Engineer: The target is a bacterial PaaI family thioesterase: MARLNPQHIEAVIALINRGPFFEHLSMRVLELGPAHSLVEMEVGRKHLTPFGGLHGGAYAAVIDTAAYWSAYADLAEGVGLTTLDLRVDFLAPFQAGKIRVQGRCLRKGRTICLTEATAFDSENRQLAHGISKLMVLKKAQSIEDAVAFLGSAPLPPKFL

The starting antibody Fv is: VH: EVQLVESGAEVKKPGSSVKVSCKASGGTFSELVLSWVRQAPGQGLEWMGRIIIILDYTRYAQKFQGRVTITADESTSTAYMELSSLRSEDTAVYYCARLGGLQGDSNGDYWGQGTTVTVSS VL: QSALTQPASVSGSLGQSVTISCTGTSSGGETVVADSWYQQHPGKAPNLMIYDTVRPSGVSNRFSGSKSGNTASLTISGLQAEDEADYYCSSLQPPARIVFGGGTKLTVL

Backbone model:
């Protein structure tokens, strides 16, 4: 049985947190592991609608990220994912501060992963919940494509 | 809401191992993310690692990698931290804790009472 | 060597205010900023006082947190004798680990 390499996971987190959209939204992945992710977004003025609340698209962005990366660790090496859909239920308003989002991979199929993510504020209020289906890609959108785009040293092997 | 109760104080010799338990109540054990934090006499707090219980997924601080093992037993609602190859520098109070930030719901912290481990010859 | 630096001690008089600073590192493109503050009395477990800039339920409004750049600050107003304790800042860092500051001993004069 192949064992997940912790150094690979550390390197992936460091790499993807340099992504331009992550930087644009002040968003970062804090953890990813088997069926699991934890994502944080620091909400400020740039995330707000003209009415002063957190934009639904910003909610969707952090929910999408947590759902996506909750499926990563269980993939074979060299395999990627693409999002097929995302549905977000907006449950409470929010204006500023930290959002923490738990991602869970509910089912990993051969071709389709079913994922969810739930966002909380610093007072433990549930802000949003999302469900997303991801398609497994055998030859595209692997983590090696991110290495090439962002420019980094080769990653440690994913499995020991 | 969550209560964490740790095992009693231990005196150990250098080179041996210690296994501290942390029994949880007042919640759903499998949903917890439990950390271990230690504090040597007169020193600061030092995070050792954590387990995501439902996933059986551990992460350890680099300093303790290779010496620490964190486990959980859902049938007894008890987590364990085992530290091997003990040295005198491992003399400390060992806390189990549910840390809100790591739990991901921002729902405050719950700490055990602490377990004193003394390593001496 | 903690990535979070606190003064070793601070002091303040009864009824006055004190501020404890916690400065993180920003080298290597990685920025560390504290997101939590803990109070610890001798012989007791730490008690969370501030998460981000929010007080958990049951924490006195004399305690407040703020951030500017890499520096988080804990301000305690209306100092009381029981505020004499050790104070730690902490930060949740990827990959999902907690970094603690070295601690600050508050003496109430």
């Amino acid at each position: 049985m192949a064992r997940l390499n912790p150094q690979h996971i550390e390197a992936v987190i460091a790499l993807i947190n340099r992504g331009p959209f992550f930087e644009h939204l002040s968003m970062r992945v804090l953890e990813l592991g088997p069926a699991h992710s934890l994502v944080e977004m620091e909400v400020g003025r740039k995330h707000l609608t003209p009415f002063g609340g957190l934009h639904g698209g910003a909610y969707a962005a952090v929910i999408d990220t947590a759902a996506y990366w909750s499926a990563y660790a269980d993939l074979a090496e060299g395999v990627g994912l693409t999002t097929l859909d995302l549905r977000v239920d907006f449950l409470a308003p929010f204006q500023a501060g930290k959002i923490r989002v738990q991602g869970r991979c509910l089912r990993k199929g051969r071709t389709i992963c079913l994922t969810e993510a739930t966002a909380f504020d610093s007072e433990n209020r549930q802000l949003a919940h999302g469900i997303s289906k991801l398609m497994v890609l055998k030859k595209a959108q692997s983590i090696e494509d991110a290495v090439a785009f962002l420019g980094s040293a080769p990653l440690p092997p994913k499995f020991l | 809401e969550v209560q964490l109760v740790e095992s009693g104080a231990e005196v150990k010799k250098p080179g041996s191992s210690v296994k501290v338990s942390c029994k949880a109540s007042g919640g759903t054990f499998s949903e917890l993310v439990l950390s271990w934090v230690r504090q040597a006499p007169g020193q600061g707090l030092e995070w050792m690692g954590r387990i995501i219980i439902i996933l059986d997924y551990t992460r350890y601080a680099q300093k303790f990698q290779g010496r620490v093992t964190i486990t959980a037993d859902e049938s007894t609602s008890t987590a364990y931290m085992e530290l091997s190859s003990l040295r005198s520098e491992d003399t400390a109070v060992y806390y189990c804790a549910r840390l809100g930030g790591l739990q991901g719901d921002s729902n405050g912290d719950y700490w055990g009472q602490g377990t004193t481990v003394t390593v001496s010859s | 060597q903690s990535a979070l630096t606190q003064p070793a001690s601070v002091s303040g008089s009864l009824g006055q205010s004190v501020t404890i600073s916690c400065t993180g590192t920003s080298s290597g493109g990685e920025t560390v900023v504290a997101d939590s503050w803990y109070q610890q009395h001798p012989g007791k477990a730490p008690n969370l006082m501030i998460y981000d800039t929010v007080r958990p339920s049951g924490v006195s409004n004399r305690f407040s947190g703020s951030k500017s750049g890499n520096t988080a600050s804990l301000t305690i107003s209306g100092l009381q004798a029981e505020d004499e304790a050790d104070y730690y800042c902490s930060s949740l860092q990827p990959p999902a680990r907690i970094v603690f500051g070295g601690g600050t001993k508050l003496t109430v004069l």

Analyst: All structures and binding effects discussed here are computed predictions, not measurements.

Engineer: Numbering sequentially along each chain, the first variant changes heavy leucine 102 to isoleucine, at a CDR-H3 position without lasting target contact. Briefly, the effect on binding?

Analyst: It impairs predicted binding, so the starting design remains the parent. The variant has no reliable pose, and the contacts don't explain the loss.

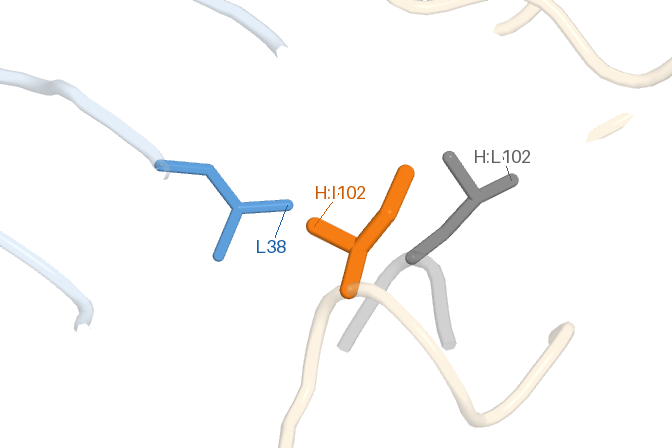
Heavy leucine 102 to isoleucine near target Leu38, with the old side chain gray, the new one orange and the target blue. Each close-up shows one of several predicted models, with close polar atoms joined by dashes; the text goes by what most predictions agree on, which may be fewer bonds.

Engineer: Next, heavy asparagine 107 to aspartate comes with light glutamine 93 to alanine. The asparagine hydrogen-bonds to target Asn124, while the glutamine grazes target Arg28 and Leu30. Will this variant bind worse?

Analyst: Yes, it is predicted to. Its placement is uncertain, and this pairing cannot separate the two changes.

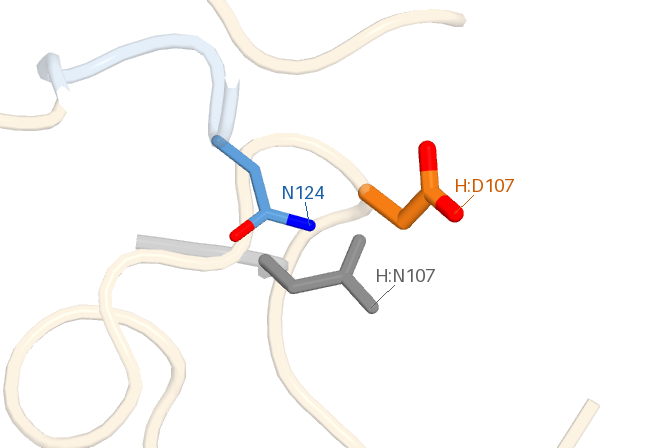
Heavy asparagine 107 to aspartate, overlaid on the parent's pose beside target Asn124.

Engineer: Light Asp35 in CDR-L1 forms salt bridges with target Lys98 and Arg100. Tighter or looser after changing aspartate 35 to tryptophan?

Analyst: Much looser, by prediction, with no dependable pose. A bulky neutral ring probably forfeits the charge pairing and crowds the site.

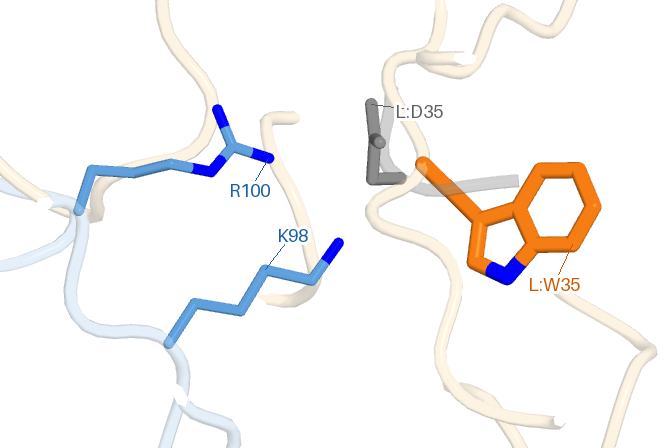
Light aspartate 35 to tryptophan, overlaid on the parent's pose beside target Lys98 and Arg100.

Engineer: Light Pro94 in CDR-L3 rests against target Arg28 and Leu30. True or false: with proline 94 to tyrosine, the antibody no longer binds as well as the parent.

Analyst: True, it is expected to bind far less well. No clear pose emerges, but tyrosine may be too large, or the loop may need proline's rigidity.

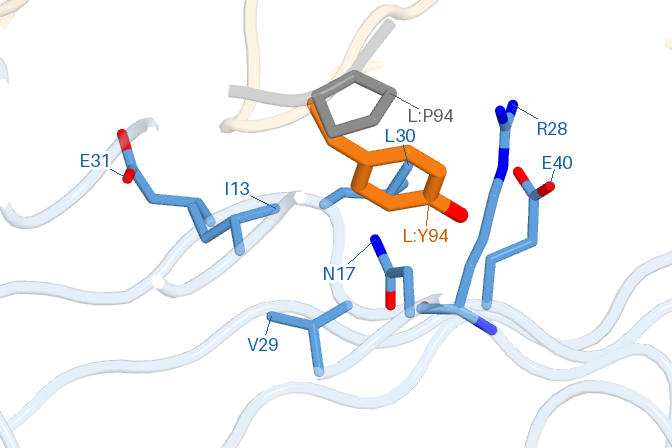
Light proline 94 to tyrosine, overlaid on the parent's pose near target Arg28, Val29 and Leu30.

Engineer: Heavy Ser106 in CDR-H3 hydrogen-bonds to the backbone of target Asp121 and touches Ser122. True or false: serine 106 to threonine makes a weaker binder.

Analyst: False; predicted binding barely shifts, and the parent stays. Threonine bonds to the target backbone at Ser122 and Glu123 instead, apparently an even trade.

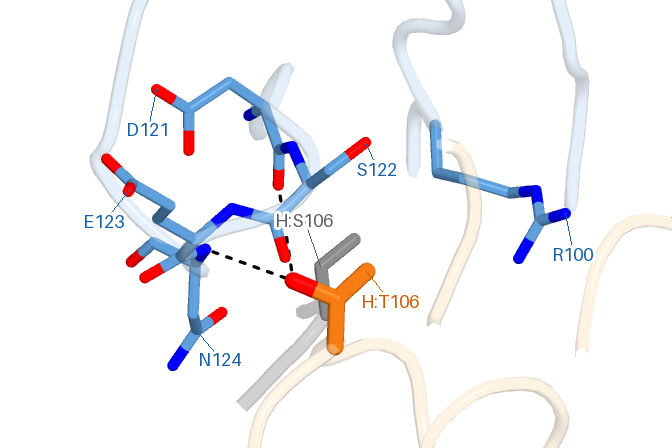
Heavy serine 106 to threonine beside target Asp121, Ser122 and Glu123.

Engineer: Heavy Tyr57 in CDR-H2 hydrogen-bonds to the backbone of target Leu32 and lies against Gly33 and Pro34. Can tyrosine 57 to glutamine be regarded as beneficial?

Analyst: No, it is predicted to be highly detrimental, leaving no trustworthy pose. Glutamine can form hydrogen bonds, but probably cannot replace the ring's flat packing surface.

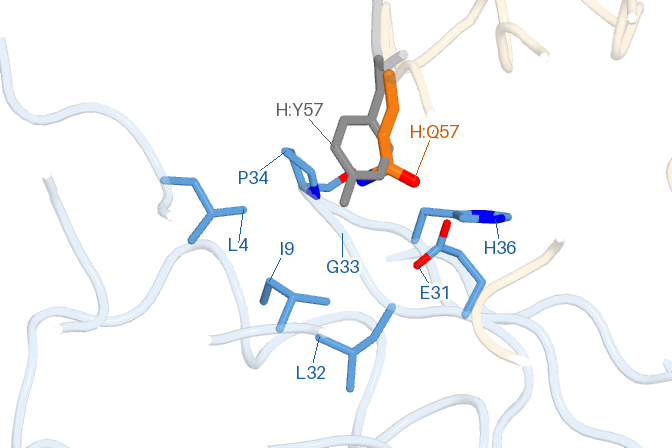
Heavy tyrosine 57 to glutamine, overlaid on the parent's pose near target Leu32, Gly33 and Pro34.

Engineer: In the same loop, heavy Leu55 touches target His36. Briefly: leucine 55 to tyrosine and binding?

Analyst: It greatly improves predicted binding, and this variant becomes the parent. Tyrosine covers target Pro34, Ala35 and His36, and heavy Tyr57 now reaches His36 too. The broader packing seems to outweigh two losses: light Asp35's salt bridge with target Lys98, and light Leu92's backbone hydrogen bond to target Arg28.

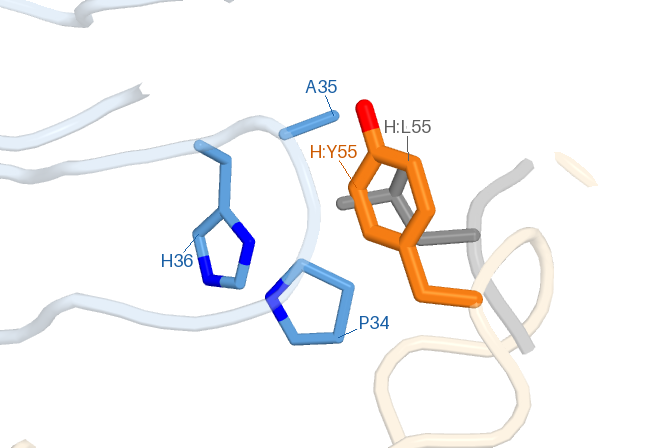
Heavy leucine 55 to tyrosine beside target Pro34, Ala35 and His36.

Engineer: Light Tyr51, a framework residue, hydrogen-bonds to target Arg100 and leans on Ser122. Is the tyrosine 51 to leucine variant going to bind worse?

Analyst: Yes, far worse in the prediction. Leucine only brushes Ser122, and losing both the hydroxyl's bond and the ring's reach is the likely cause.

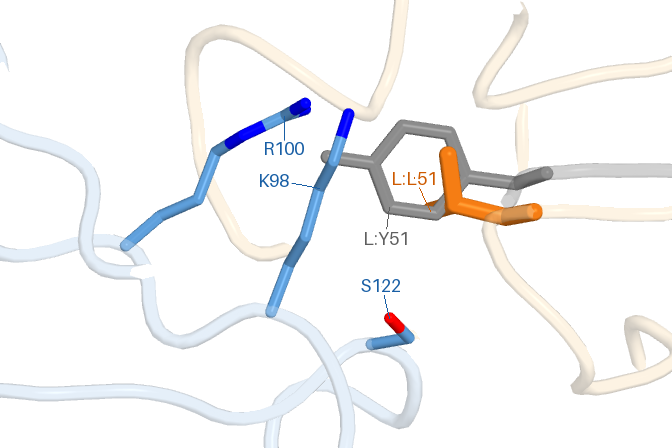
Light tyrosine 51 to leucine near target Lys98, Arg100 and Ser122.

Engineer: Light Arg97 in CDR-L3 forms a salt bridge with target Glu10. Tighter or looser after arginine 97 to asparagine?

Analyst: Looser, as modelled. The short, neutral asparagine makes no persistent contact. Light Asp35 regains its bridge to target Lys98, but apparently that doesn't compensate.

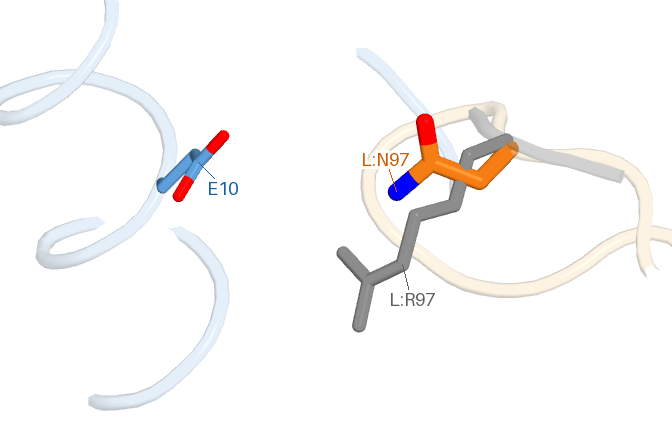
Light arginine 97 to asparagine near target Glu10.

Engineer: Heavy Gly104 in CDR-H3 only skims target Leu38, Arg100, Gln102, Phe120 and Asn124. True or false: with glycine 104 to leucine, binding falls short of the parent's.

Analyst: False; it is predicted to bind better and becomes the parent. Leucine nestles against target Leu38, Arg100 and Phe120, probably filling a largely nonpolar space that glycine leaves empty. Heavy Ser106 also gains a backbone hydrogen bond to target Asn124.

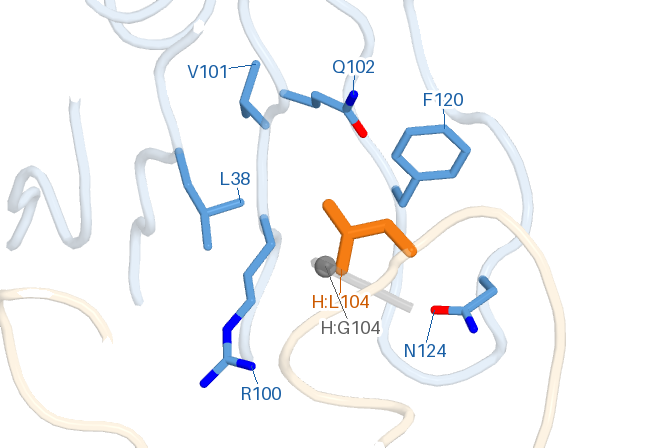
Heavy glycine 104 to leucine among target Leu38, Arg100 and Phe120.

Engineer: Light Val54 in CDR-L2 sits against target Ser122 and Glu123. True or false: valine 54 to threonine weakens the binder.

Analyst: False; computed binding hardly moves, so valine stays. Threonine still touches Glu123 and hydrogen-bonds to Ser122, but light Asp52 loses its own bond to that serine, perhaps cancelling the gain.

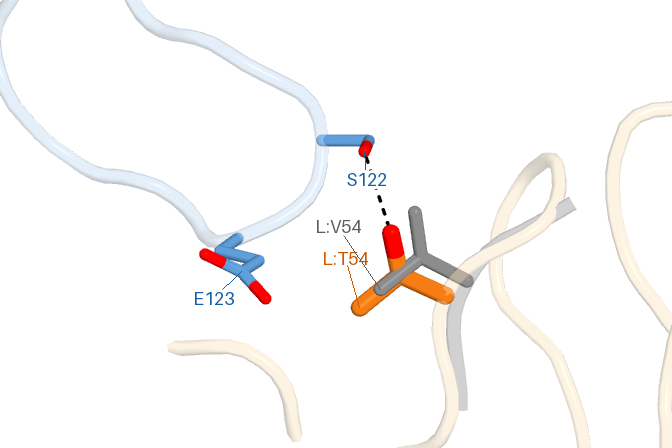
Light valine 54 to threonine beside target Ser122 and Glu123.

Engineer: Heavy Leu104 now contacts target Leu38, Arg100 and Phe120. Can leucine 104 to threonine be considered beneficial?

Analyst: No, the predicted effect is detrimental. Threonine hydrogen-bonds to target Gln102 and touches it and Phe120, but gives up Leu38 and Arg100. Nonpolar coverage seems worth more here than a polar bond.

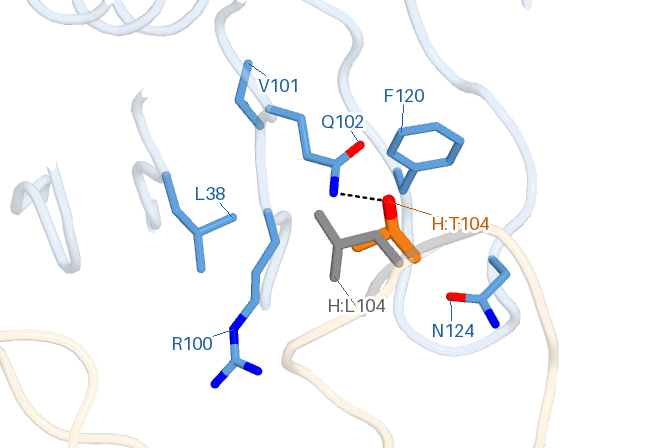
Heavy leucine 104 to threonine among target Leu38, Arg100, Gln102 and Phe120.

Engineer: From that same leucine and its contacts, briefly: heavy leucine 104 to proline and binding?

Analyst: No appreciable predicted effect, so leucine stays. Proline keeps the packing against target Leu38, Arg100 and Phe120 and adds a backbone hydrogen bond to Asn124. That supports a preference for nonpolar side chains, with some freedom of shape.

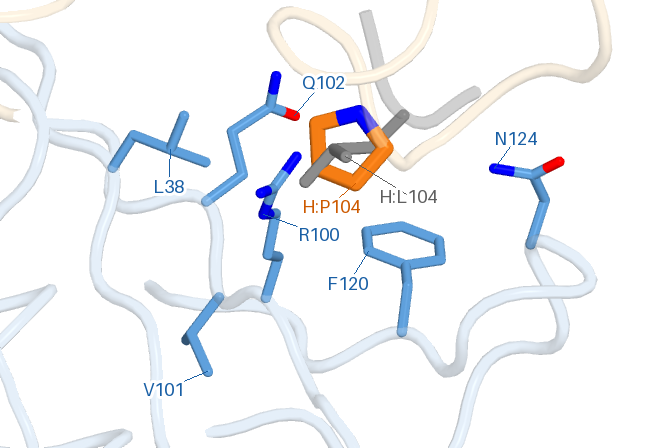
Heavy leucine 104 to proline among target Leu38, Arg100, Phe120 and Asn124.

Engineer: In this parent, heavy Asn107 makes only glancing contact with target Glu123 and Asn124. Is a variant with asparagine 107 to aspartate alone going to bind worse?

Analyst: Yes, worse by prediction. The contacts stay just as faint and don't explain it, though the new negative charge may repel Glu123.

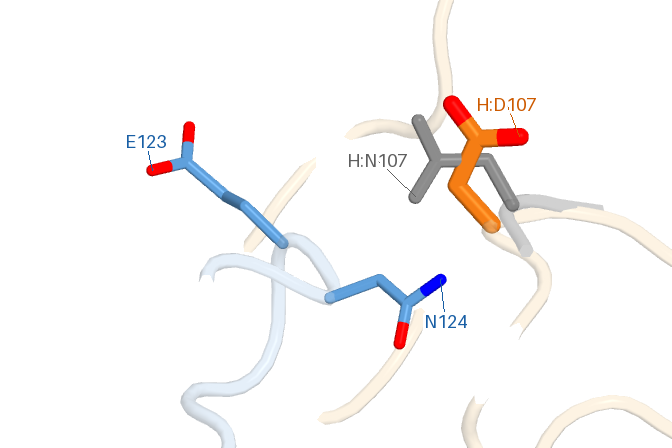
Heavy asparagine 107 to aspartate near target Glu123 and Asn124.

Engineer: Heavy glycine 100 to lysine comes with heavy glycine 101 to alanine, both in CDR-H3. Gly100 has no stable contact, while Gly101's backbone hydrogen-bonds to target Arg100. Tighter or looser?

Analyst: Tighter, as computed, and both changes carry forward. Lysine hydrogen-bonds to target Asn124, while alanine merely grazes target Arg100. Light Asp35 recovers its bridge to target Lys98, and heavy Tyr57 loses contact with target Glu31. The added bonds may help, but neither change can be credited alone.

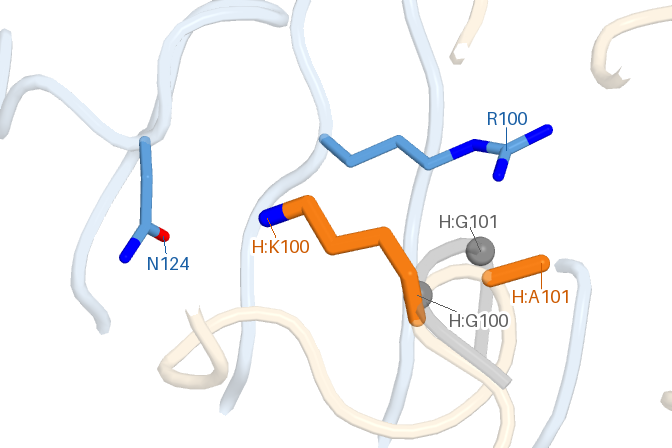
Heavy glycine 100 to lysine and glycine 101 to alanine near target Arg100 and Asn124.

Engineer: Which design is best overall?

Analyst: The one carrying heavy Tyr55, Lys100, Ala101 and Leu104, predicted to bind far better than the start: VH: EVQLVESGAEVKKPGSSVKVSCKASGGTFSELVLSWVRQAPGQGLEWMGRIIIIYDYTRYAQKFQGRVTITADESTSTAYMELSSLRSEDTAVYYCARLKALQLDSNGDYWGQGTTVTVSS VL: QSALTQPASVSGSLGQSVTISCTGTSSGGETVVADSWYQQHPGKAPNLMIYDTVRPSGVSNRFSGSKSGNTASLTISGLQAEDEADYYCSSLQPPARIVFGGGTKLTVL

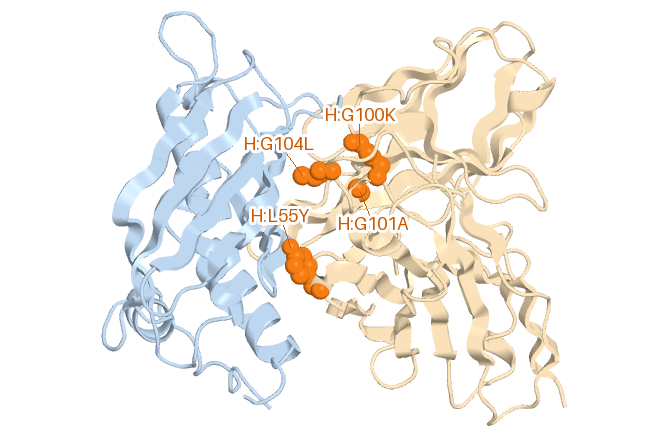
The final complex, with the target pale blue, the binder pale orange and side chains differing from the start as orange spheres.

Engineer: What does this target want from a binder?

Analyst: The predictions favor aromatic rings at heavy 55 and 57, covering the target from Leu32 to His36, and a nonpolar leucine or proline at heavy 104, against target Leu38, Arg100 and Phe120. Heavy Lys100 and Ala101 are favored as a pair.

They also favor light Tyr51 bonding to target Arg100, and complementary charges: light Asp35 facing target Lys98 and Arg100, and light Arg97 facing target Glu10. Heavy Arg50 and Arg59 pair with target Glu31 in the model, though no variant tests them.

Threonine is tolerated at heavy 106 and light 54, where rearranged hydrogen bonds bring no predicted gain. The predictions argue against large aromatics at light 35 and 94, removing the rings at heavy 57 or light 51, and neutralizing light 97. In CDR-H3, they disfavor isoleucine at 102, glycine or threonine at 104, and aspartate at 107.